# Mutating a helical minibinder against a monooxygenase

A methionine, with its flexible, sulfur-bearing side chain, sits on a helix among charged and apolar neighbors in our target, the antibiotic biosynthesis monooxygenase of Croceicoccus marinus. The binder is a 90-residue minibinder with three helices. Every structure and binding outcome described here is computed rather than measured.

Target sequence: MAYSFLSRFRIKPGEEDRFVAAARRMEEQAPQEPGVLHFQFFRLDEPHMFAVLESFTDENADKAHMEYEQNKPLIAEMIECMDGHYEREMLHDLEPAR

Starting binder: QSEIETLKRSLKRFLKIAERIIKRIKRAKGRDGKKLATLEAIYQALKAMLKALDDYDDDDDDDDDDEEEYLIKEAYDVIWSFAYFYFRFQ

Here is the predicted structure of the unmutated complex.
């Protein structure tokens, strides 16, 4: 089963452009990694709120994504732009029709 | 300027975020003691890593490439530990 989740978080005012630049680089890098099925950031309607939809083949692929050396500076930069408000919702595939 | 200075800035910012999360957990009804203990350990690791990088910058003998490479790797490991907590245990 895919390992998928939706994360919602707030970006500090004045940090959004820096955050978006890092997010776009991650969207370019992450799909090239083994086991990444989907990786996309979104703005939300609430000011300063963003989301990322992530889907991996398994939990180990998500862990590996965070451990790649080329990703660590981008991950750190994105967290620096956040204000600490962060929520994650796990997503589960619909069962196949029988 | 230098990769060390970049890492020090990141560590300082992460310490501030960790403090906010710690305060949030301590205020929460039904406080999660395991989550708090884990985050406090990571917080102390972040502080210790920042001190190690500060001490390295202050010492004229610290131009050793092997020591610098070691410190950079350790700093990224501590940063990763916080990132893992930030995304997995909130």
């Amino acid at each position: 089963m895919a390992y998928s989740f939706l994360s919602r978080f707030r970006i500090k005012p004045g940090e959004e452009d820096r955050f978006v630049a890092a997010a776009r680089r991650m969207e370019e890098q992450a799909p090239q990694e083994p086991g990444v099925l989907h990786f996309q950031f979104f703005r939300l309607d609430e000011p300063h709120m963003f989301a990322v939809l992530e889907s991996f083949t398994d939990e180990n692929a998500d862990k590996a994504h965070m451990e790649y050396e080329q990703n660590k500076p981008l991950i750190a930069e994105m967290i620096e732009c956040m204000d600490g408000h962060y929520e994650r919702e796990m997503l589960h595939d619909l069962e196949p029709a029988r | 300027q230098s990769e060390i200075e970049t890492l020090k800035r990141s560590l300082k910012r992460f310490l501030k975020i960790a403090e906010r999360i710690i305060k949030r957990i301590k205020r929460a009804k039904g406080r999660d003691g395991k989550k708090l203990a884990t985050l406090e350990a990571i917080y102390q690791a972040l502080k210790a890593m920042l001190k190690a990088l500060d001490d390295y910058d202050d010492d004229d003998d610290d131009d050793d490439d092997d020591e610098e490479e070691y410190l950079i790797k350790e700093a990224y490991d501590v940063i990763w530990s916080f990132a893992y907590f930030y995304f997995r245990f909130q």

Each mutant is made from the best design so far, called the reference, and compared with it. Mutations always refer to the binder.

## Phe14Trp + Ile21Thr + Tyr86Lys + Gln90Lys

These mutations alter helix 1, helix 3 and the terminal residue of the starting design, which has no reliable placement on the target. The predicted grip loosens. The mutant also lacks a credible pose, so contacts offer no explanation, and the start remains the reference.

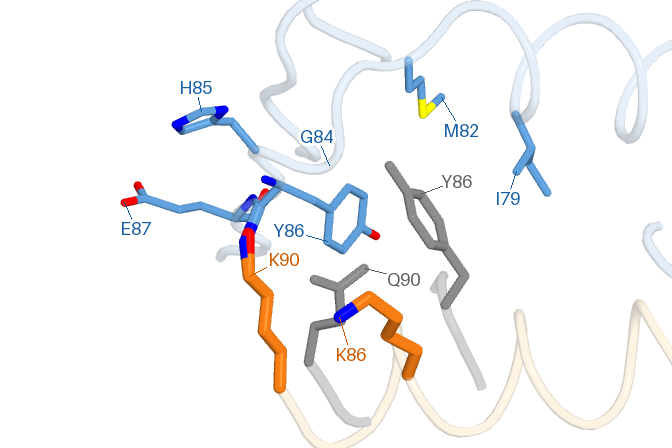
Tyr86Lys and Gln90Lys near target Ile79, Met82 and Tyr86, with old side chains gray, new ones orange and target residues blue. Here and below, any dashes link polar atoms that lie close in one sampled model; the discussion ignores those that don't recur across predictions.

## Phe87Met

Phe87 lies on helix 3, with no dependable contacts to describe. In this mutant, the binder's computed hold is stronger, and it becomes the reference. A defined complex emerges: Met87 rests against target Met66, Ile75, Ile79 and Tyr86, and its backbone hydrogen-bonds to target Arg88. A flexible chain probably follows this hydrophobic surface better than a rigid ring.

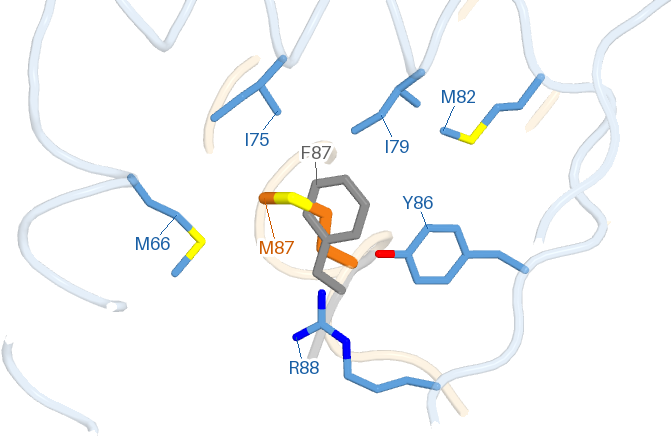
Phe87Met with target Met66, Ile75, Ile79, Tyr86 and Arg88.

## Arg13Met + Ile21Val + Ala83Pro + Tyr86Asn

Binder Arg13 forms a salt bridge with target Glu80, Ile21 makes no lasting contact, and Ala83 grazes target Ile79. Binder Tyr86 lies against target Ile79, Met82, Gly84 and Tyr86. The model says these mutations greatly weaken the interface. No reliable pose survives. The lost charge, the lost ring and a proline within a helix are all plausible causes.

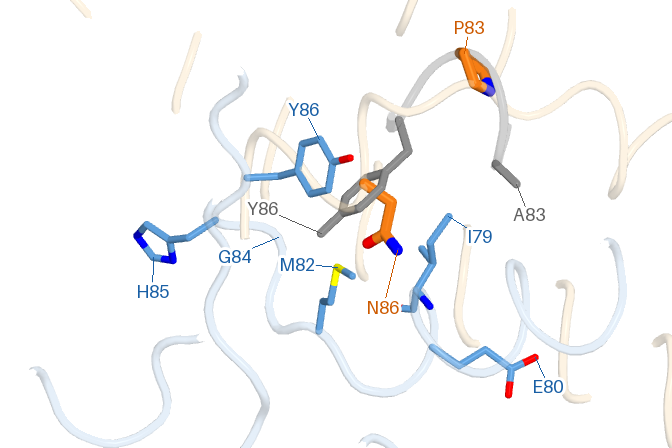
Tyr86Asn and Ala83Pro laid onto the reference pose, near target Ile79, Met82 and Tyr86.

## Tyr86Trp

Here only the tyrosine covering target Ile79, Met82, Gly84 and Tyr86 changes. Predicted binding worsens sharply, and the binder loses its defined position. The double ring may be too large for this patch.

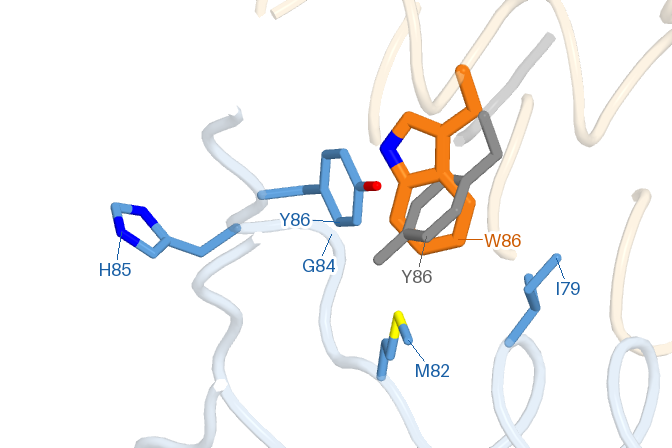
Tyr86Trp beside target Ile79, Met82, Gly84 and Tyr86.

## Phe14Trp

Phe14, on helix 1, nestles against target Ala76, Ile79 and Glu80. The modelled grip loosens greatly. Again no trustworthy pose remains, suggesting that there is little spare room against this target helix.

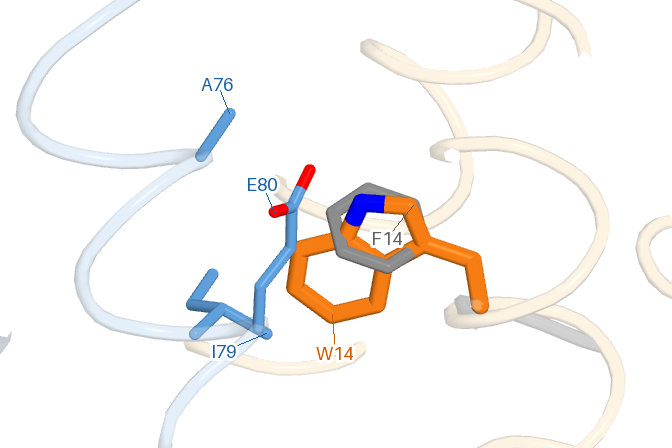
Phe14Trp laid onto the reference pose, with target Ala76, Ile79 and Glu80.

## Tyr86Phe

This mutation removes the hydroxyl from the ring that meets target Ile79, Met82, Gly84 and Tyr86. The predicted hold is essentially unchanged, and the reference stays. Phe86 keeps those contacts except Gly84, while binder Met87 slips off target Ile75. The ring, rather than its hydroxyl, appears to do the work.

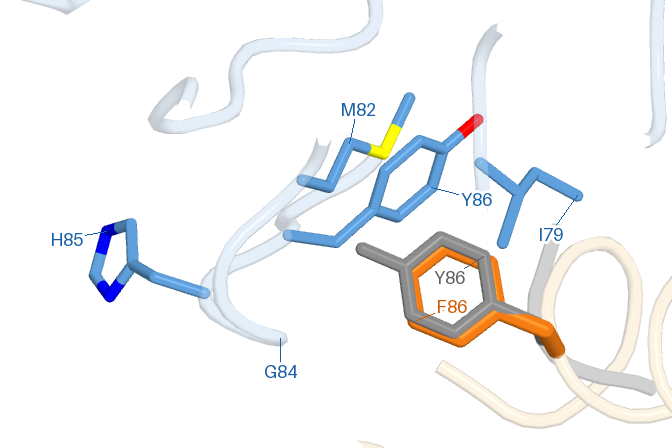
Tyr86Phe beside target Ile79, Met82, Gly84 and Tyr86.

## Trp80Ile

Trp80, on helix 3, presses on target Met66, Lys72 and Ile75. The model says the mutation greatly strengthens the interface, giving a new reference. Ile80 keeps the same partners. Binder Tyr76 now reaches target Lys72 and Pro73, and binder Asp77 forms a salt bridge with that lysine, although Met87 loses target Ile75. The smaller side chain probably lets helix 3 settle closer.

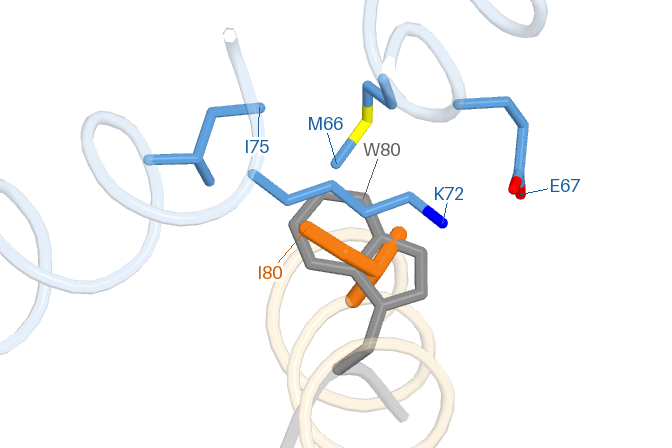
Trp80Ile with target Met66, Lys72 and Ile75.

## Ser10Ala + Ala52Ile + Tyr86Phe + Gln90Asn

Ser10 hydrogen-bonds to target Glu80, Ala52 on helix 2 has no stable target contact, binder Tyr86 covers its usual patch, and Gln90 brushes target Gly84 and Tyr86. Predicted binding improves, and all four mutations enter the reference.

Ala10 only skims target Glu80, Phe86 keeps the patch, and Ile52 and Asn90 make no lasting contact. Binder Arg9 now leans on target Glu80. Binder Arg13 gives up salt bridges to target Glu15 and Glu80, leaves the like-charged target Arg18, and gains contact with target Lys12 and a hydrogen bond to the target's Met82 backbone. This rearrangement may help, but no single mutation can be credited.

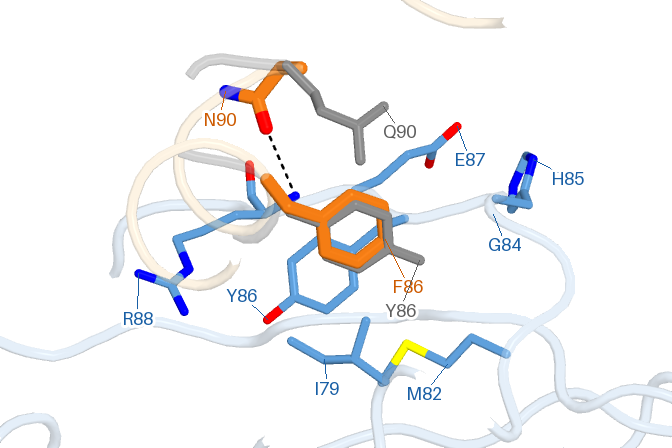
Tyr86Phe and Gln90Asn near target Ile79, Met82, Gly84 and Tyr86.

## Asp77Glu + Ile80Gly

Asp77 pairs with target Lys72, and Ile80 sits against target Met66, Lys72 and Ile75. The computed grip loosens greatly. Neither replacement keeps a stable contact, and binder Ile79 leaves target Ala76. Glycine removes apolar bulk and tends to destabilize helices, though the lost salt bridge may also matter.

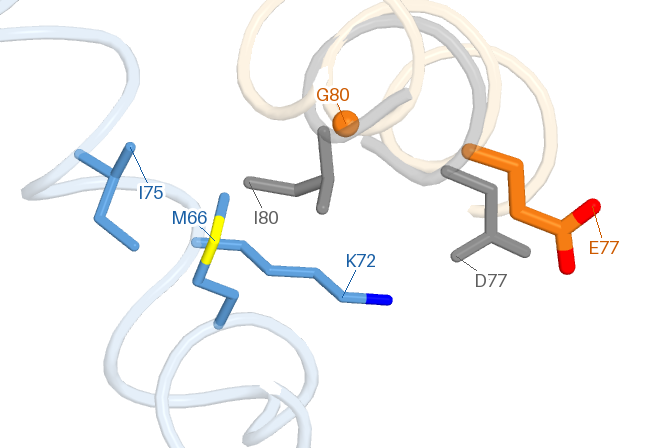
Ile80Gly and Asp77Glu with target Met66, Lys72 and Ile75.

## Phe14Leu

An aliphatic chain replaces the ring lying on target Ala76, Ile79 and Glu80. The predicted hold is much weaker. Leu14 only grazes target Ile79, binder Phe86 loses that residue, and Arg13 loses target Lys12. Hydrophobicity alone seems insufficient without the ring's broad face.

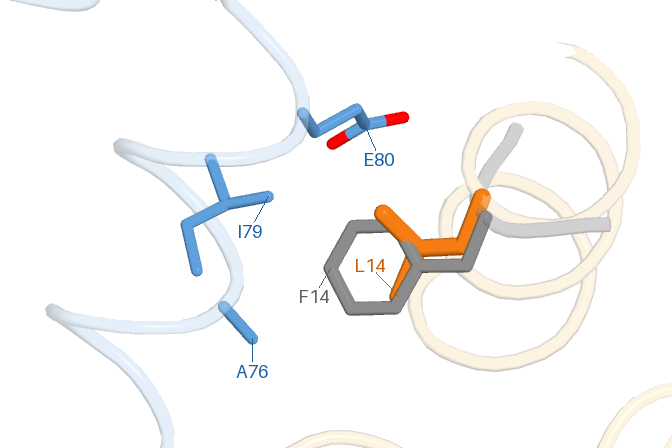
Phe14Leu with target Ala76, Ile79 and Glu80.

## Tyr76Phe + Tyr84Gly + Met87Tyr + Arg88Tyr

On helix 3, Tyr76 touches target Lys72 and Pro73, Tyr84 touches target Met66, and Met87 touches target Met66 and Tyr86. Binder Arg88 forms a salt bridge with target Asp62. The model says these mutations severely weaken the interface, leaving no reliable pose. Restoring a ring at position 87 is suspect, given the earlier phenylalanine, but its effect is not isolated.

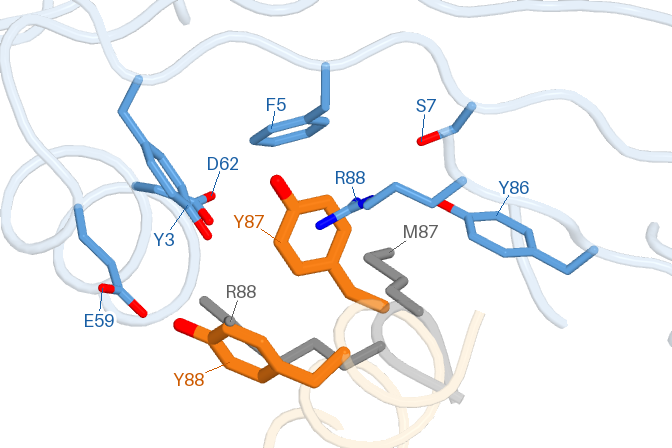
Met87Tyr and Arg88Tyr laid onto the reference pose, near target Asp62, Tyr86 and Arg88.

## Ile22Arg + Asp65Pro

Neither Ile22 on helix 1 nor Asp65 on helix 3 makes lasting contact with the target. Predicted binding holds, and the reference stays. The replacements also lie outside the interface, which probably explains the tolerance.

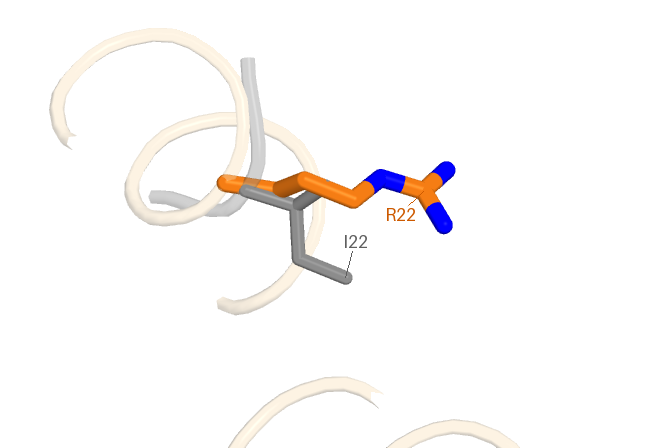
Ile22Arg, with no target residue close enough to draw.

## Asp62Glu + Arg88His

Binder Asp62 has no stable target partner, while binder Arg88 pairs with the target's own Asp62. The modelled grip neither tightens nor loosens appreciably, so neither mutation is kept. Glu62 makes no lasting contact, and His88 hydrogen-bonds to target Arg88. One polar interaction apparently substitutes for another.

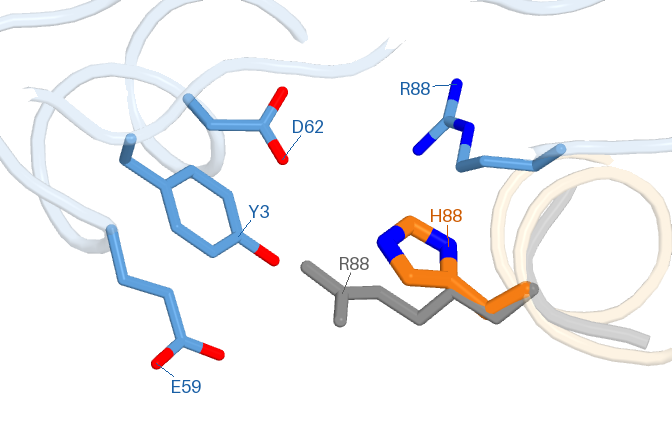
Arg88His with target Tyr3, Glu59, Asp62 and Arg88.

## Phe14His

A smaller, polar ring replaces the phenyl group against target Ala76, Ile79 and Glu80. The predicted hold is weaker. His14 keeps those partners, but Arg9 loses target Glu80, and Arg13 loses target Lys12 and Met82 while approaching target Arg18. A flat ring seems to preserve some of the fit, with polarity a likely cost.

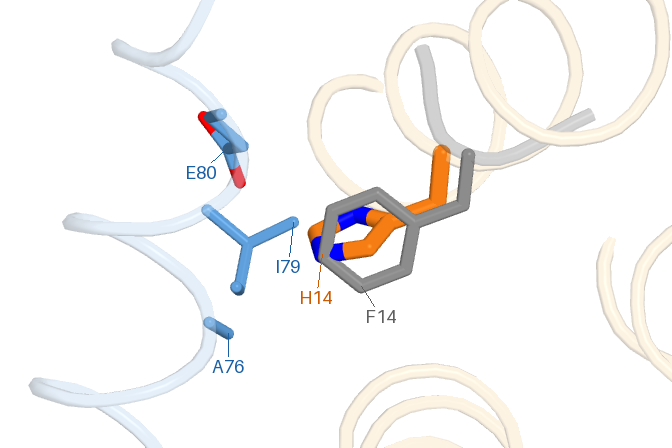
Phe14His with target Ala76, Ile79 and Glu80.

## Arg13Asp + Phe14His + Tyr76Phe + Ile80Phe

Arg13 touches target Lys12, Glu80 and the Met82 backbone, next to Phe14 on its helical patch. Tyr76 and Ile80 both meet target Lys72. The model says these mutations greatly weaken the interface, and no credible pose remains. Beyond the cost of His14, an acid near target Glu80 and renewed bulk at binder position 80 may contribute.

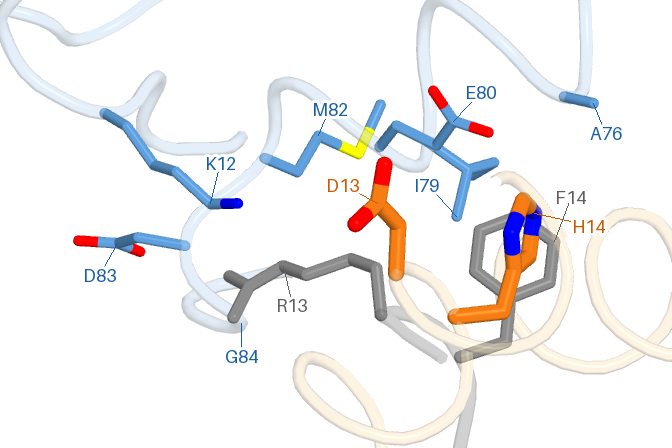
Arg13Asp and Phe14His near target Lys12, Ala76, Ile79, Glu80 and Met82.

## Tyr84Trp

Tyr84 rests on target Met66. Predicted binding holds at about the same level, and the reference stays. Trp84 keeps that contact and adds target Lys63. This position seems to have room for a larger ring without profiting from it.

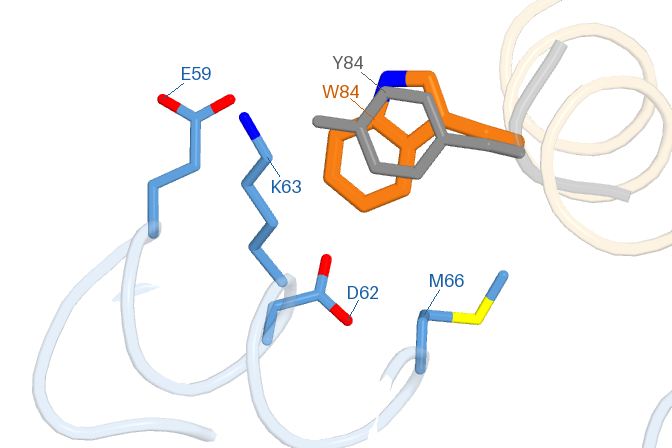
Tyr84Trp with target Lys63 and Met66.

## Thr6Lys + Ile17Met

On helix 1, Thr6 has no stable target contact and Ile17 brushes target Ile79. The computed grip tightens, and this mutant becomes the reference. Lys6 still has no partner, while Met17 lightly touches target Ile79 and Gly84. Such small contact changes do not explain the gain. Both replacements favor helices more than the β-branched originals, which may help.

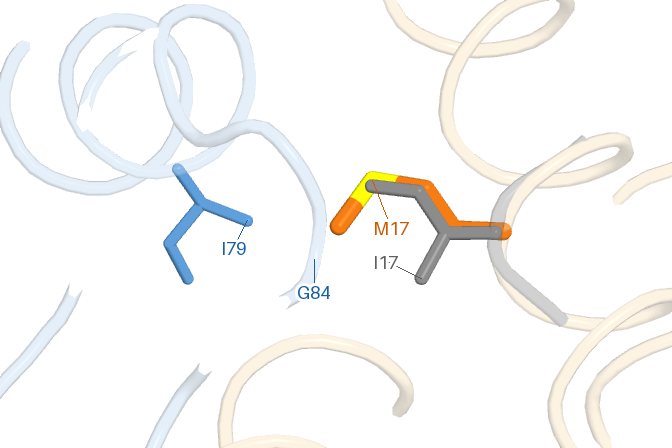
Ile17Met with target Ile79 and Gly84.

## Glu5Gln

Glu5, on helix 1, makes no lasting target contact. The predicted hold is about the same, and the mutation is not kept. Gln5 is equally uninvolved, so this charge seems to matter little.

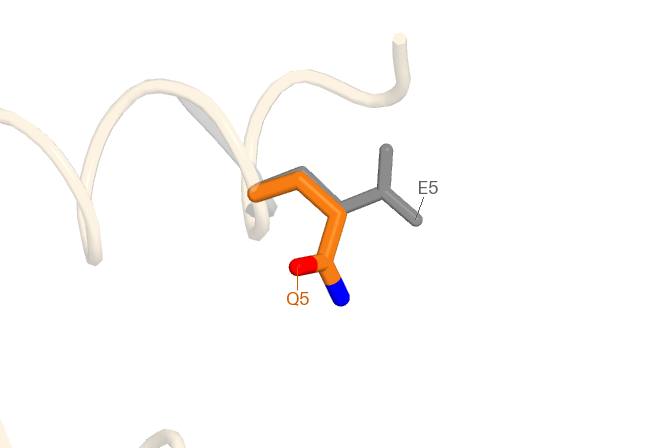
Glu5Gln, with no target residue close enough to draw.

## Phe14Tyr

This mutation adds a hydroxyl to the ring against target Ala76, Ile79 and Glu80. The model says it greatly weakens the interface. Tyr14 keeps target Ile79 and Glu80 but trades packing on Ala76 for a hydrogen bond to its backbone, and Arg13 loses target Lys12. The bond apparently cannot repay the disturbed fit. Together with tryptophan, leucine and histidine, this points to a site that prefers an apolar ring of just phenylalanine's size.

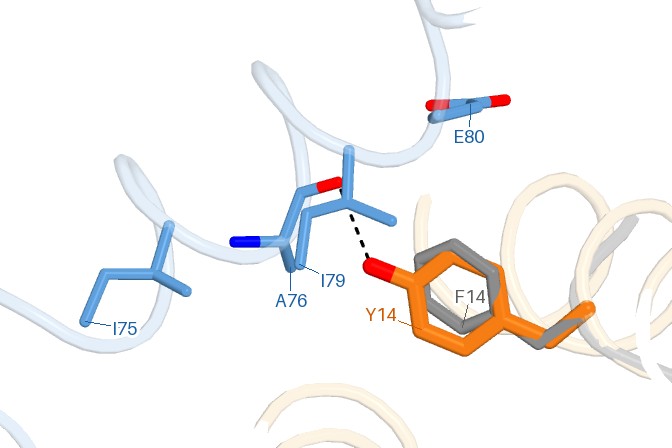
Phe14Tyr with target Ala76, Ile79 and Glu80.

## What this target wants from a binder

The best design carries Thr6Lys + Ser10Ala + Ile17Met + Ala52Ile + Trp80Ile + Tyr86Phe + Phe87Met + Gln90Asn. It has a confidently modelled interface and is predicted to bind far better than the start.

Final binder: QSEIEKLKRALKRFLKMAERIIKRIKRAKGRDGKKLATLEAIYQALKAMLKILDDYDDDDDDDDDDEEEYLIKEAYDVIISFAYFFMRFN

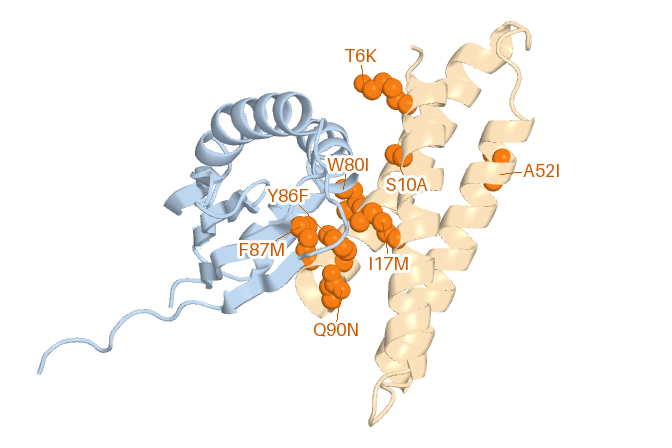
The final complex, with the target pale blue, the binder pale orange and side chains that differ from the start as orange spheres.

The predictions favor closely fitted hydrophobic side chains over target Met66, Ile75, Ala76, Ile79, Met82 and Tyr86. Binder positions 14, 80, 86 and 87 carry this core. They call for phenylalanine at 14, compact isoleucine at 80, phenylalanine or tyrosine at 86, and flexible methionine at 87.

Polar contacts frame the core in the final model. Binder Arg9 pairs with target Glu80, Arg13 hydrogen-bonds to the target's Met82 backbone, and Asp77 pairs with target Lys72 alongside binder Tyr76. Binder Arg88 reaches target Tyr3, Glu59 and Asp62, though histidine appears tolerable there.

The predictions disfavor tryptophan at binder positions 14, 80 and 86, phenylalanine at 87, and leucine or a polar ring at 14. Glycine at 80 is also suspect, though it is seen only in combination. An added contact or hydrogen bond is not enough in itself: the models favor side chains that fit while letting their neighbors stay seated.